An arginine ends the chain of our target, a DUF5615 domain-containing protein from the PVC group. This flexible, positively charged residue lies at the edge of a site that mixes hydrophobic patches with acidic side chains. Our binder is an 83-residue minibinder. Every structure here is modelled, and each verdict on binding is a prediction from the modelled interface rather than a measurement.

Target: MSLAVYMDVHVPAAVTEGLRRKLLDVRTAQADSAGRLSDEELLARATAVGCVLLTLDADFLEITARWQQHGVPFSGVLFAPQGTPIGRMIEDSELCLAGMTADEFRSRLVHLPLR

Starting binder: DNISFEAEELDGGKRYRFTLTVDDKTVTVTVGRDGATEAFRELLRAPGKPDIMALIREKMKDDPELARNFRKAVRILVELHDQ

In silico complex, binder last:
């Protein structure tokens, strides 16, 4: 069973639509009324609902490293730099969400696009 | 539909071989570190079926060997980025 994904408010709608067309379980911060959460609150929220967080916000590089260092668990992060092509975000997110287990994703940040 | 997948590490992790079999057709690609994900996606398109990823995702539910091997391949792709 593929992992569920939680979309940061700034992720382009086309990525959300593309992942839903692939029948992945996609939640959005907008629909969850989470658009005003801080970055750490957003990661905690995605974790509480059992989703991998997809984000373009580079602040999550430091946040996840700090949470790892202090033993604070999270369900995983897919990070894509600003400007990553829409198709690459969709395709590579699908690979990770289908090909990684929750245990493998726990407390892990994966960089997109994949090489 | 019979589907199987194999992933092999070659040359101490400098190259990888991915093999996809769908029914009686087998397609193999061997890749280095660069372009591995695109080569992997081209492999998924090679059988000529329109949605091999959907087929893999569905078959993994009841085929532990397929699931293990596909996840191994994805792990390789993710780890190549981290190296």
């Amino acid at each position: 069973m593929s992992l569920a994904v939680y979309m940061d408010v700034h992720v382009p709608a086309a990525v959300t639509e593309g992942l839903r067309r692939k029948l992945l379980d996609v939640r959005t911060a907008q629909a969850d009324s989470a658009g005003r959460l801080s970055d750490e609150e957003l990661l905690a929220r995605a974790t509480a609902v059992g989703c991998v967080l997809l984000t373009l916000d580079a602040d999550f590089l430091e946040i996840t490293a700090r949470w790892q260092q202090h033993g604070v668990p999270f369900s995983g992060v897919l990070f894509a730099p600003q400007g990553t092509p829409i198709g690459r975000m969709i395709e590579d997110s699908e690979l990770c969400l289908a090909g990684m287990t929750a245990d493998e994703f726990r407390s892990r940040l994966v960089h997109l696009p994949l090489r | 539909d019979n589907i199987s997948f194999e992933a092999e590490e070659l040359d101490g992790g400098k190259r990888y071989r991915f093999t996809l079999t769908v029914d009686d057709k087998t397609v193999t690609v061997t890749v280095g570190r660069d372009g591995a994900t695109e080569a992997f996606r081209e492999l998924l398109r090679a059988p000529g079926k329109p949605d091999i990823m959907a087929l893999i995702r569905e078959k993994m539910k009841d085929d532990p060997e397929l699931a293990r091997n596909f996840r191994k391949a994805v792990r390789i792709l993710v780890e190549l980025h981290d190296q």

The binder presents three helices and a loop to the site. Each step makes one or more swaps in the current lead, initially the starting design, and is compared with it.

We begin with L43V in the binder's first helix, where Leu43 has no lasting contact with the target. The swap is predicted to be neutral, so the lead stands. Val43 also stays clear of the target, and the position apparently tolerates a smaller hydrophobic group.

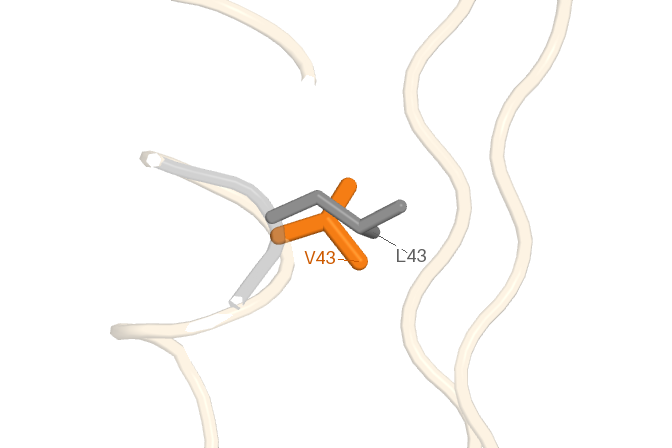
L43V, with no target residue near enough to draw; close-ups show the old side chain in gray, the new in orange and target residues in blue. Dashes in these pictures mark polar contacts in a single prediction; the discussion ignores those that don't recur across predictions.

V74L enlarges a third-helix valine that rests against the target's Gly99. Predicted affinity is much lower. Leu74 reaches the target's Leu95 as well as Gly99, but the binder's Phe70 loses its hold on Ala98 and Gly99. Glycine lets a partner come very close, and the longer leucine probably disturbs that fit.

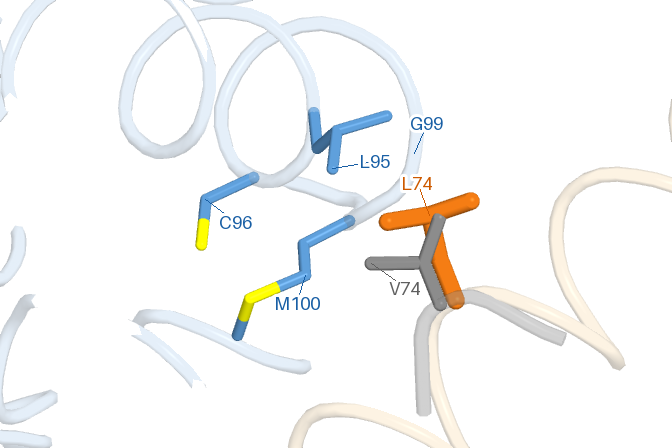
V74L beside target residues Leu95, Cys96, Gly99 and Met100.

In the second helix, M53L replaces a methionine lying against the target's Glu94 and Leu95. Predicted binding is essentially unchanged. Leu53 covers the same residues, as we might expect from a hydrophobic side chain of similar size.

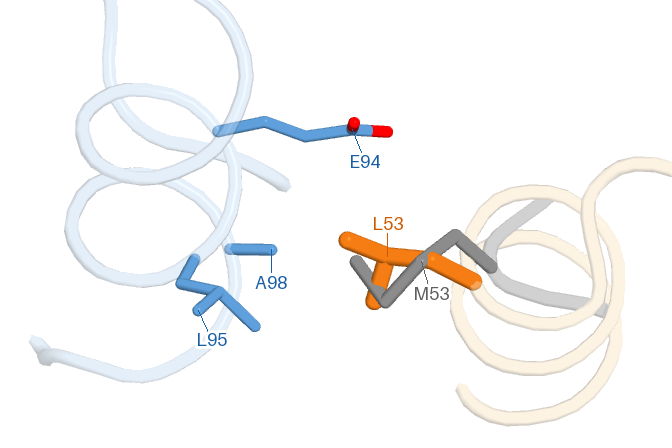
M53L with the target's Glu94, Leu95 and Ala98.

V74A shrinks the valine facing the target's Gly99. This is predicted to weaken binding. Ala74 still touches Gly99, and the binder's Leu77 and Val78 pick up contacts, but its Arg71 leaves the target's Thr101. With both larger and smaller side chains faring worse, valine seems to match the available space.

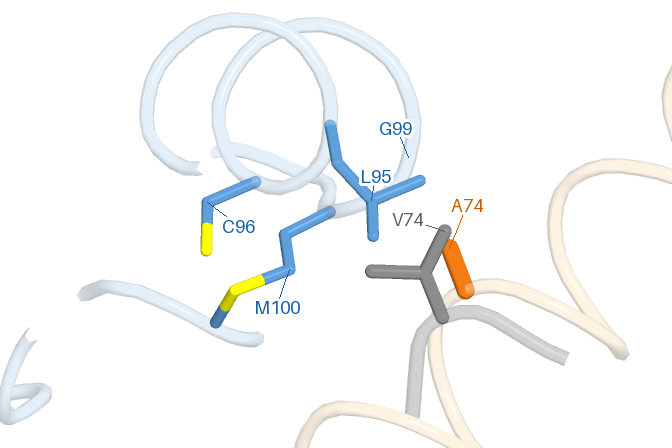
V74A near Leu95, Gly99 and Met100 of the target.

R57Y alters a well-connected residue of the second helix. Arg57 forms a salt bridge with the target's Glu94, hydrogen-bonds to Ser2 and the Lys22 backbone, and leans on Leu24 and Ala98. The swap is predicted to impair binding severely. Tyr57 hydrogen-bonds to Glu94 and touches Ala98, but the other links vanish. A rigid, neutral ring likely cannot replace arginine's charge and spread of hydrogen-bond donors.

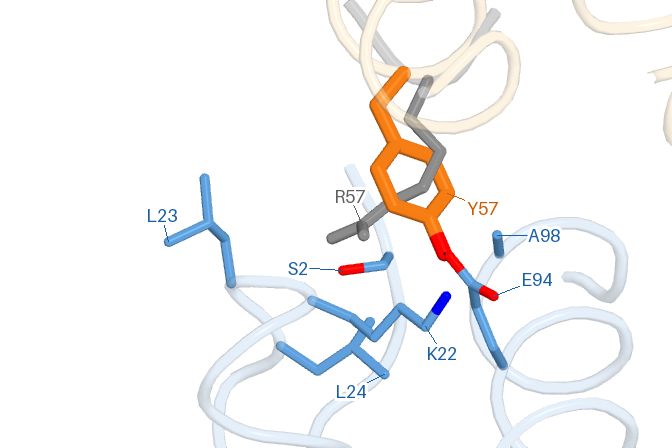
R57Y among target residues Ser2, Lys22, Leu24, Glu94 and Ala98.

R33I removes a positive charge from the binder's loop, close to the target's likewise positive Arg115. The predicted effect is negligible. Ile33 now lies against Arg115, so the apparent repulsion probably costs little, perhaps because flexible side chains can turn away from each other.

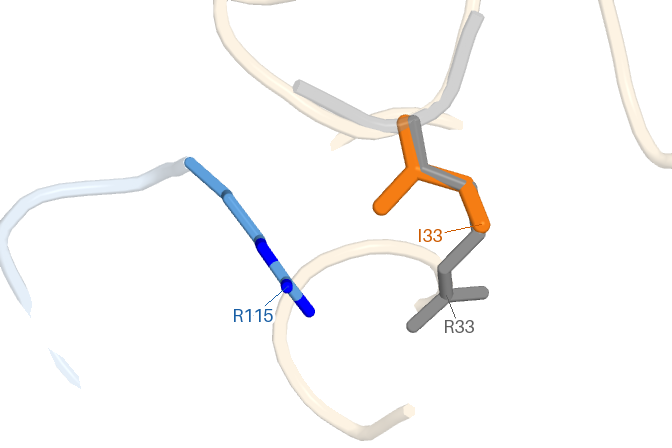
R33I next to the target's Arg115.

The next step combines R33V, M53K and L77S. Arg33 is near the target's Arg115, Met53 covers Glu94 and Leu95, and Leu77, in the third helix, just grazes Leu95 and Leu114. The set is predicted to be strongly deleterious. No reliable bound arrangement emerges, so there are no new contacts to read. Putting charged and polar groups near target leucines may be costly, but we cannot single out a swap.

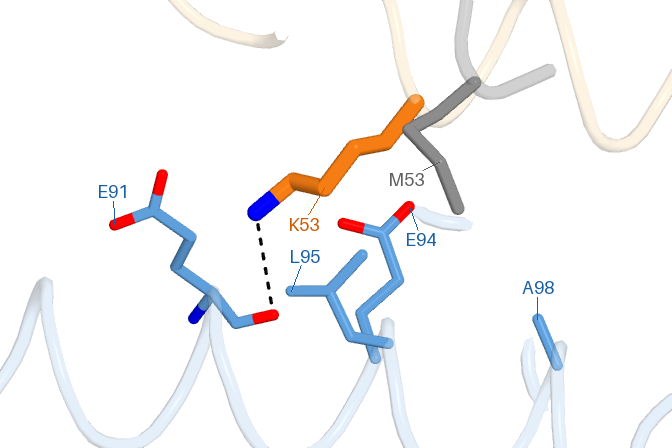
M53K with target residues Glu91, Glu94, Leu95 and Ala98.

R57F puts a purely hydrophobic ring in place of the arginine linking the target's Ser2, Lys22 and Glu94. Predicted affinity is far lower. Phe57 retains only the contact with Ala98, and the binder's Phe70 comes away from Ala98 and Gly99. As with tyrosine, loss of the polar network is the likely cause.

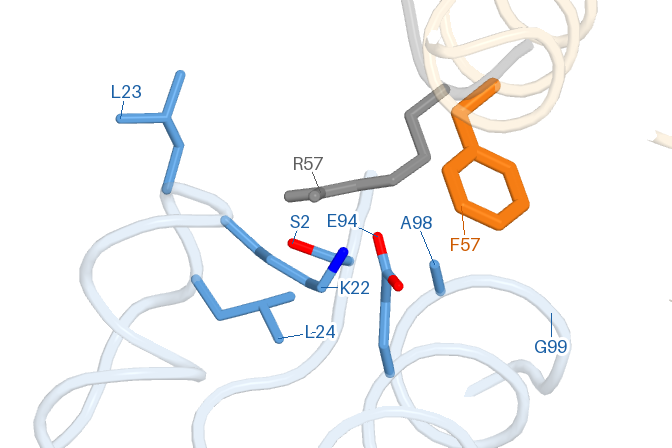
R57F facing the target's Ser2, Lys22, Glu94 and Ala98.

Now take R33I, G35Y and V74A together. The loop residues Arg33 and Gly35 lie near the target's Arg115, and Val74 meets Gly99. The combination is predicted to impair binding. Ile33 only brushes Arg115, Tyr35 finds no stable partner, and Ala74 touches Leu95 and Gly99. Since V74A alone gives a similar result and R33I alone is neutral, the alanine could account for the decline.

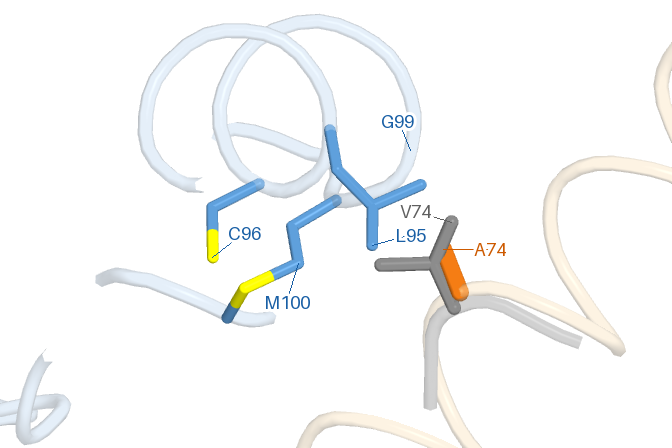
V74A shown with target residues Leu95, Cys96, Gly99 and Met100.

Q83M changes the binder's last residue, which has no regular partner on the target. It is predicted to be neutral. Met83 finds no partner either, so the added hydrophobic surface presumably goes unused.

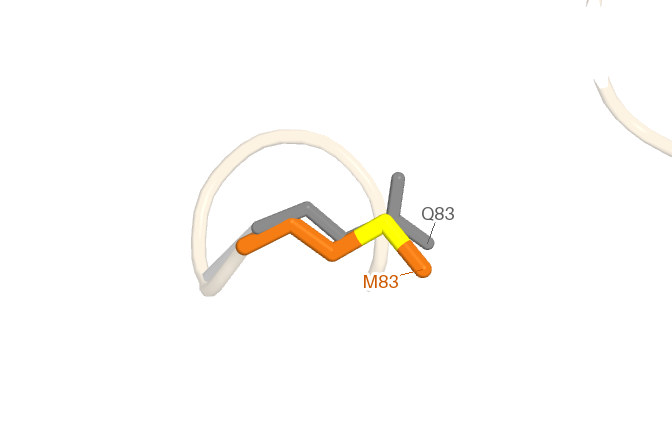
Q83M, with no target residue within drawing range.

R33Q, M53V and D82S come as a set. Arg33 neighbours the target's Arg115, Met53 rests on Glu94 and Leu95, and Asp82, in the third helix, pairs with Arg108. Predicted affinity stays about level. Gln33 makes no persistent contact, Val53 keeps methionine's partners, and Ser82 hardly reaches Arg108. The lost salt bridge may be dispensable, or offset by gains such as a new one between the binder's Asp51 and the target's Lys22.

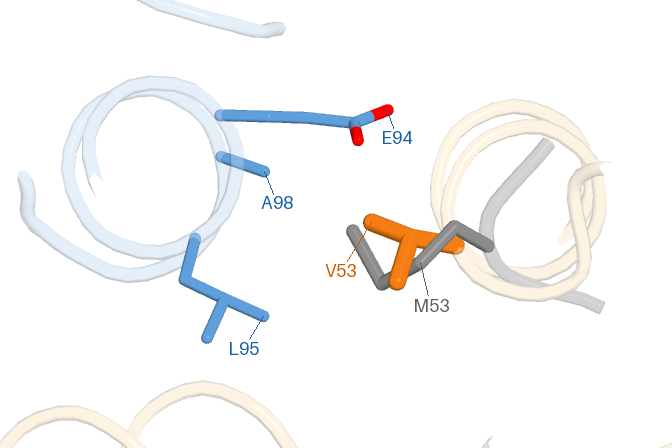
M53V against Glu94, Leu95 and Ala98 of the target.

Consider R41H, M53W and Q83E. Arg41, in the first helix, forms salt bridges with the target's Glu91 and Asp92, Met53 lies on Glu94 and Leu95, and Gln83 is free. Together they are predicted to weaken binding sharply. His41 touches Glu91 and Leu95 and hydrogen-bonds to Asp92, while Glu83 remains unengaged. Trp53 hydrogen-bonds to Glu94 and extends to Ala98, and the binder's Arg57 loses the target's Ser2 and Leu24. Tryptophan may be crowding that arginine, although the swaps are not separated here.

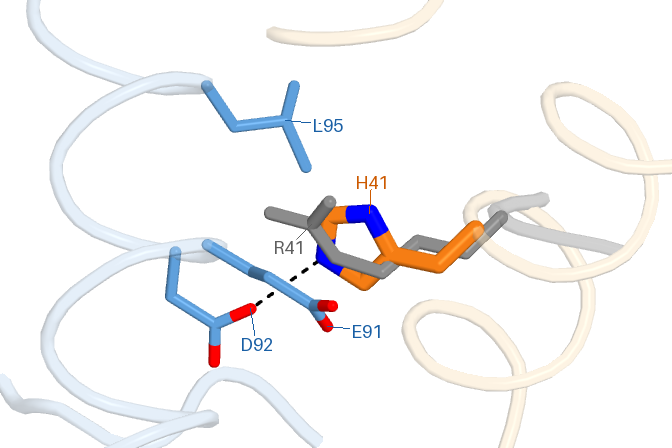
R41H with the target's Glu91, Asp92 and Leu95.

R57A cuts the arginine that spans the target's Ser2, Lys22 and Glu94 down to a methyl group. Predicted affinity is lower, though the drop is smaller than with either ring. Ala57 scarcely reaches Ser2. All three replacements forfeit arginine's network, and the rings may pay an extra price for ill-fitting bulk.

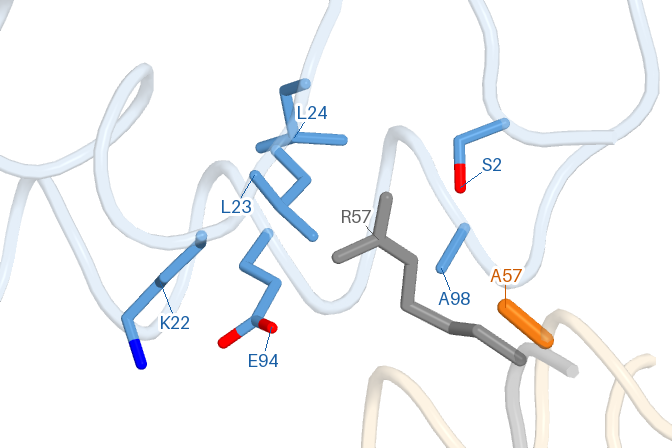
R57A near target residues Ser2, Lys22, Leu24, Glu94 and Ala98.

V31A trims a valine in the binder's third strand that makes no sustained target contact. The swap is predicted to improve binding, and this design becomes the current lead. Ala31 does not engage the target either. Elsewhere, the binder's Thr37 meets Arg115, its Phe70 meets Leu95, and its Arg41 leaves Glu91 and hydrogen-bonds to the Leu114 backbone. The binder may settle differently, but the contacts offer no direct explanation.

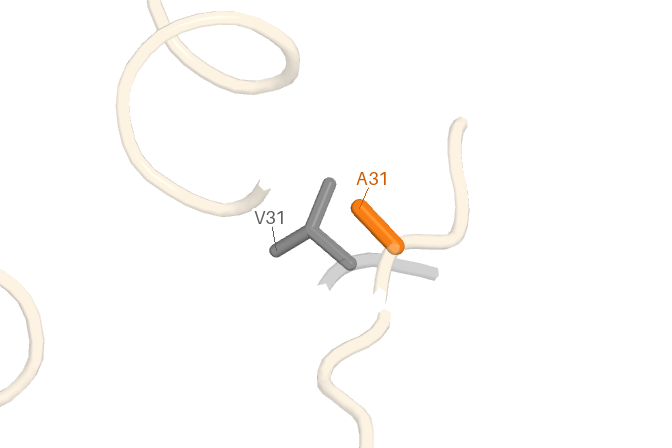
V31A, with no target residue close enough to appear.

With Ala31 in place, K25E reverses a charge on the same strand, where Lys25 is out of contact with the target. Predicted binding barely moves, and the lead stays. Glu25 has no target partner, which probably explains the indifference to charge.

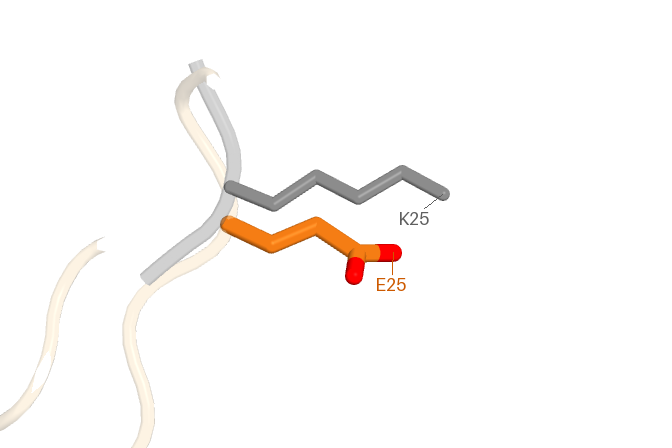
K25E, with no target residue in the view.

Another step joins R41F, F70H and V78Q. In the current lead, Arg41 pairs with the target's Asp92 and bonds to the Leu114 backbone, while lying against the like-charged Arg88. In the third helix, Phe70 covers the target's Leu95, Ala98 and Gly99, and Val78 meets Val110. The trio is predicted to be highly deleterious, and no dependable complex is obtained. Making hydrophobic contacts polar while removing a salt bridge plausibly mismatches the site, but the blame cannot be divided.

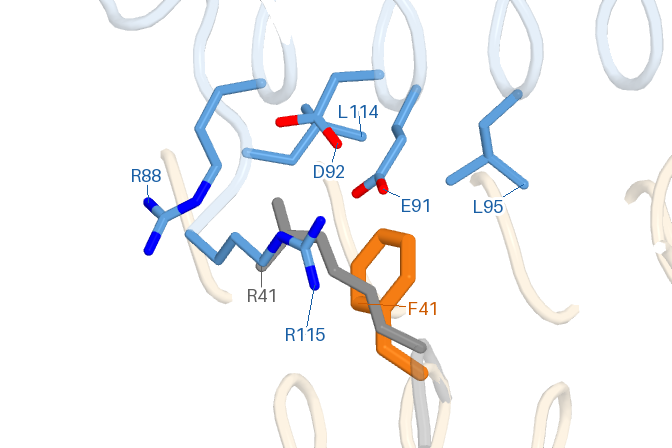
R41F amid the target's Arg88, Glu91, Asp92, Leu95 and Leu114.

R41Y, A54M and H81N involve all three helices. Arg41 touches the target's Arg88, Asp92 and Leu114, and Ala54 has no stable partner. His81 lies along the target's tail, hydrogen-bonding to the backbone of His111, Pro113 and Arg115. The set is predicted to strengthen binding and becomes the current lead. Tyr41 rests on Glu91 and Leu95, hydrogen-bonding to Asp92 and to the backbone of Glu91 and Asp92. Met54 reaches the target's Lys22 and Leu23, while Asn81 keeps backbone bonds to His111 and Arg115 and touches Leu114. Added hydrophobic contact with hydrogen bonding preserved is a plausible reason, though no swap can be credited alone.

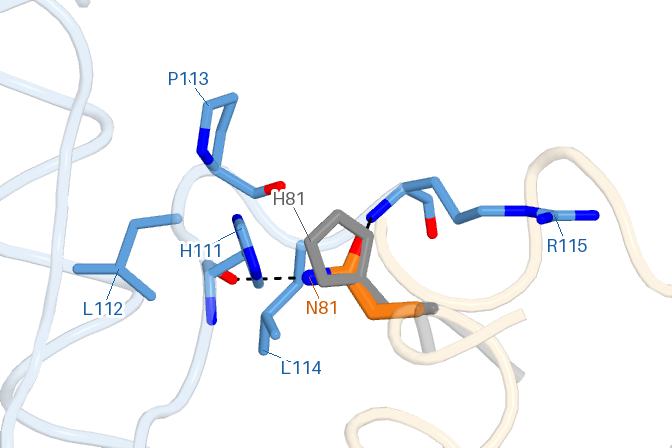
H81N along the target's His111, Pro113, Leu114 and Arg115.

This design is the best overall. It carries V31A, R41Y, A54M and H81N, its interface is modelled with confidence, and its predicted affinity is higher than at the start.

Final binder: DNISFEAEELDGGKRYRFTLTVDDKTVTVTAGRDGATEAFYELLRAPGKPDIMMLIREKMKDDPELARNFRKAVRILVELNDQ

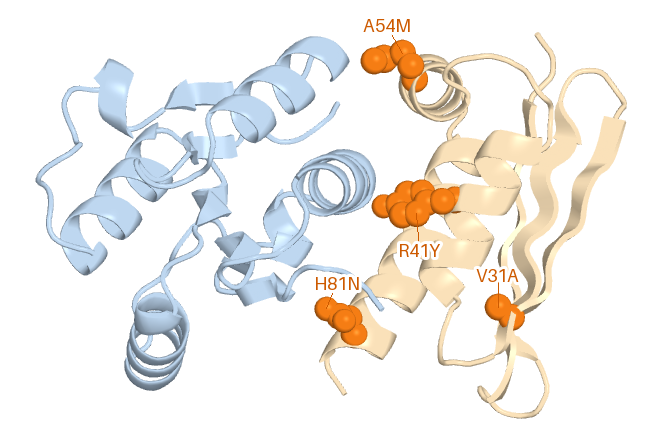
The whole final complex, with the target in pale blue, the binder in pale orange and side chains that differ from the start as orange spheres.

What does this target want? The predictions favor arginine at binder position 57, linking the target's Ser2, Lys22 and Glu94, and valine at 74, fitted against Gly99. Around the target's Leu95 they favor hydrophobic cover: the best design keeps Phe40 and Phe70, and position 53 accepts a medium-sized nonpolar side chain. They also favor Ala31 and, as a set, a hydrogen-bonding tyrosine at 41, a long methionine at 54 and an asparagine at 81 that bonds to the backbone of the target's tail. The binder's Asp34, Arg75 and Asp82 complement the target's Arg115, Glu104 and Arg108, although their individual worth is untested.

Avoid rings or truncation at binder position 57 and resizing at 74. Be wary of lysine or tryptophan at 53 and polar groups at 70, 77 and 78, which appear only in combinations predicted to bind much more weakly. The single swaps tried at 25, 33, 43 and 83 make little predicted difference.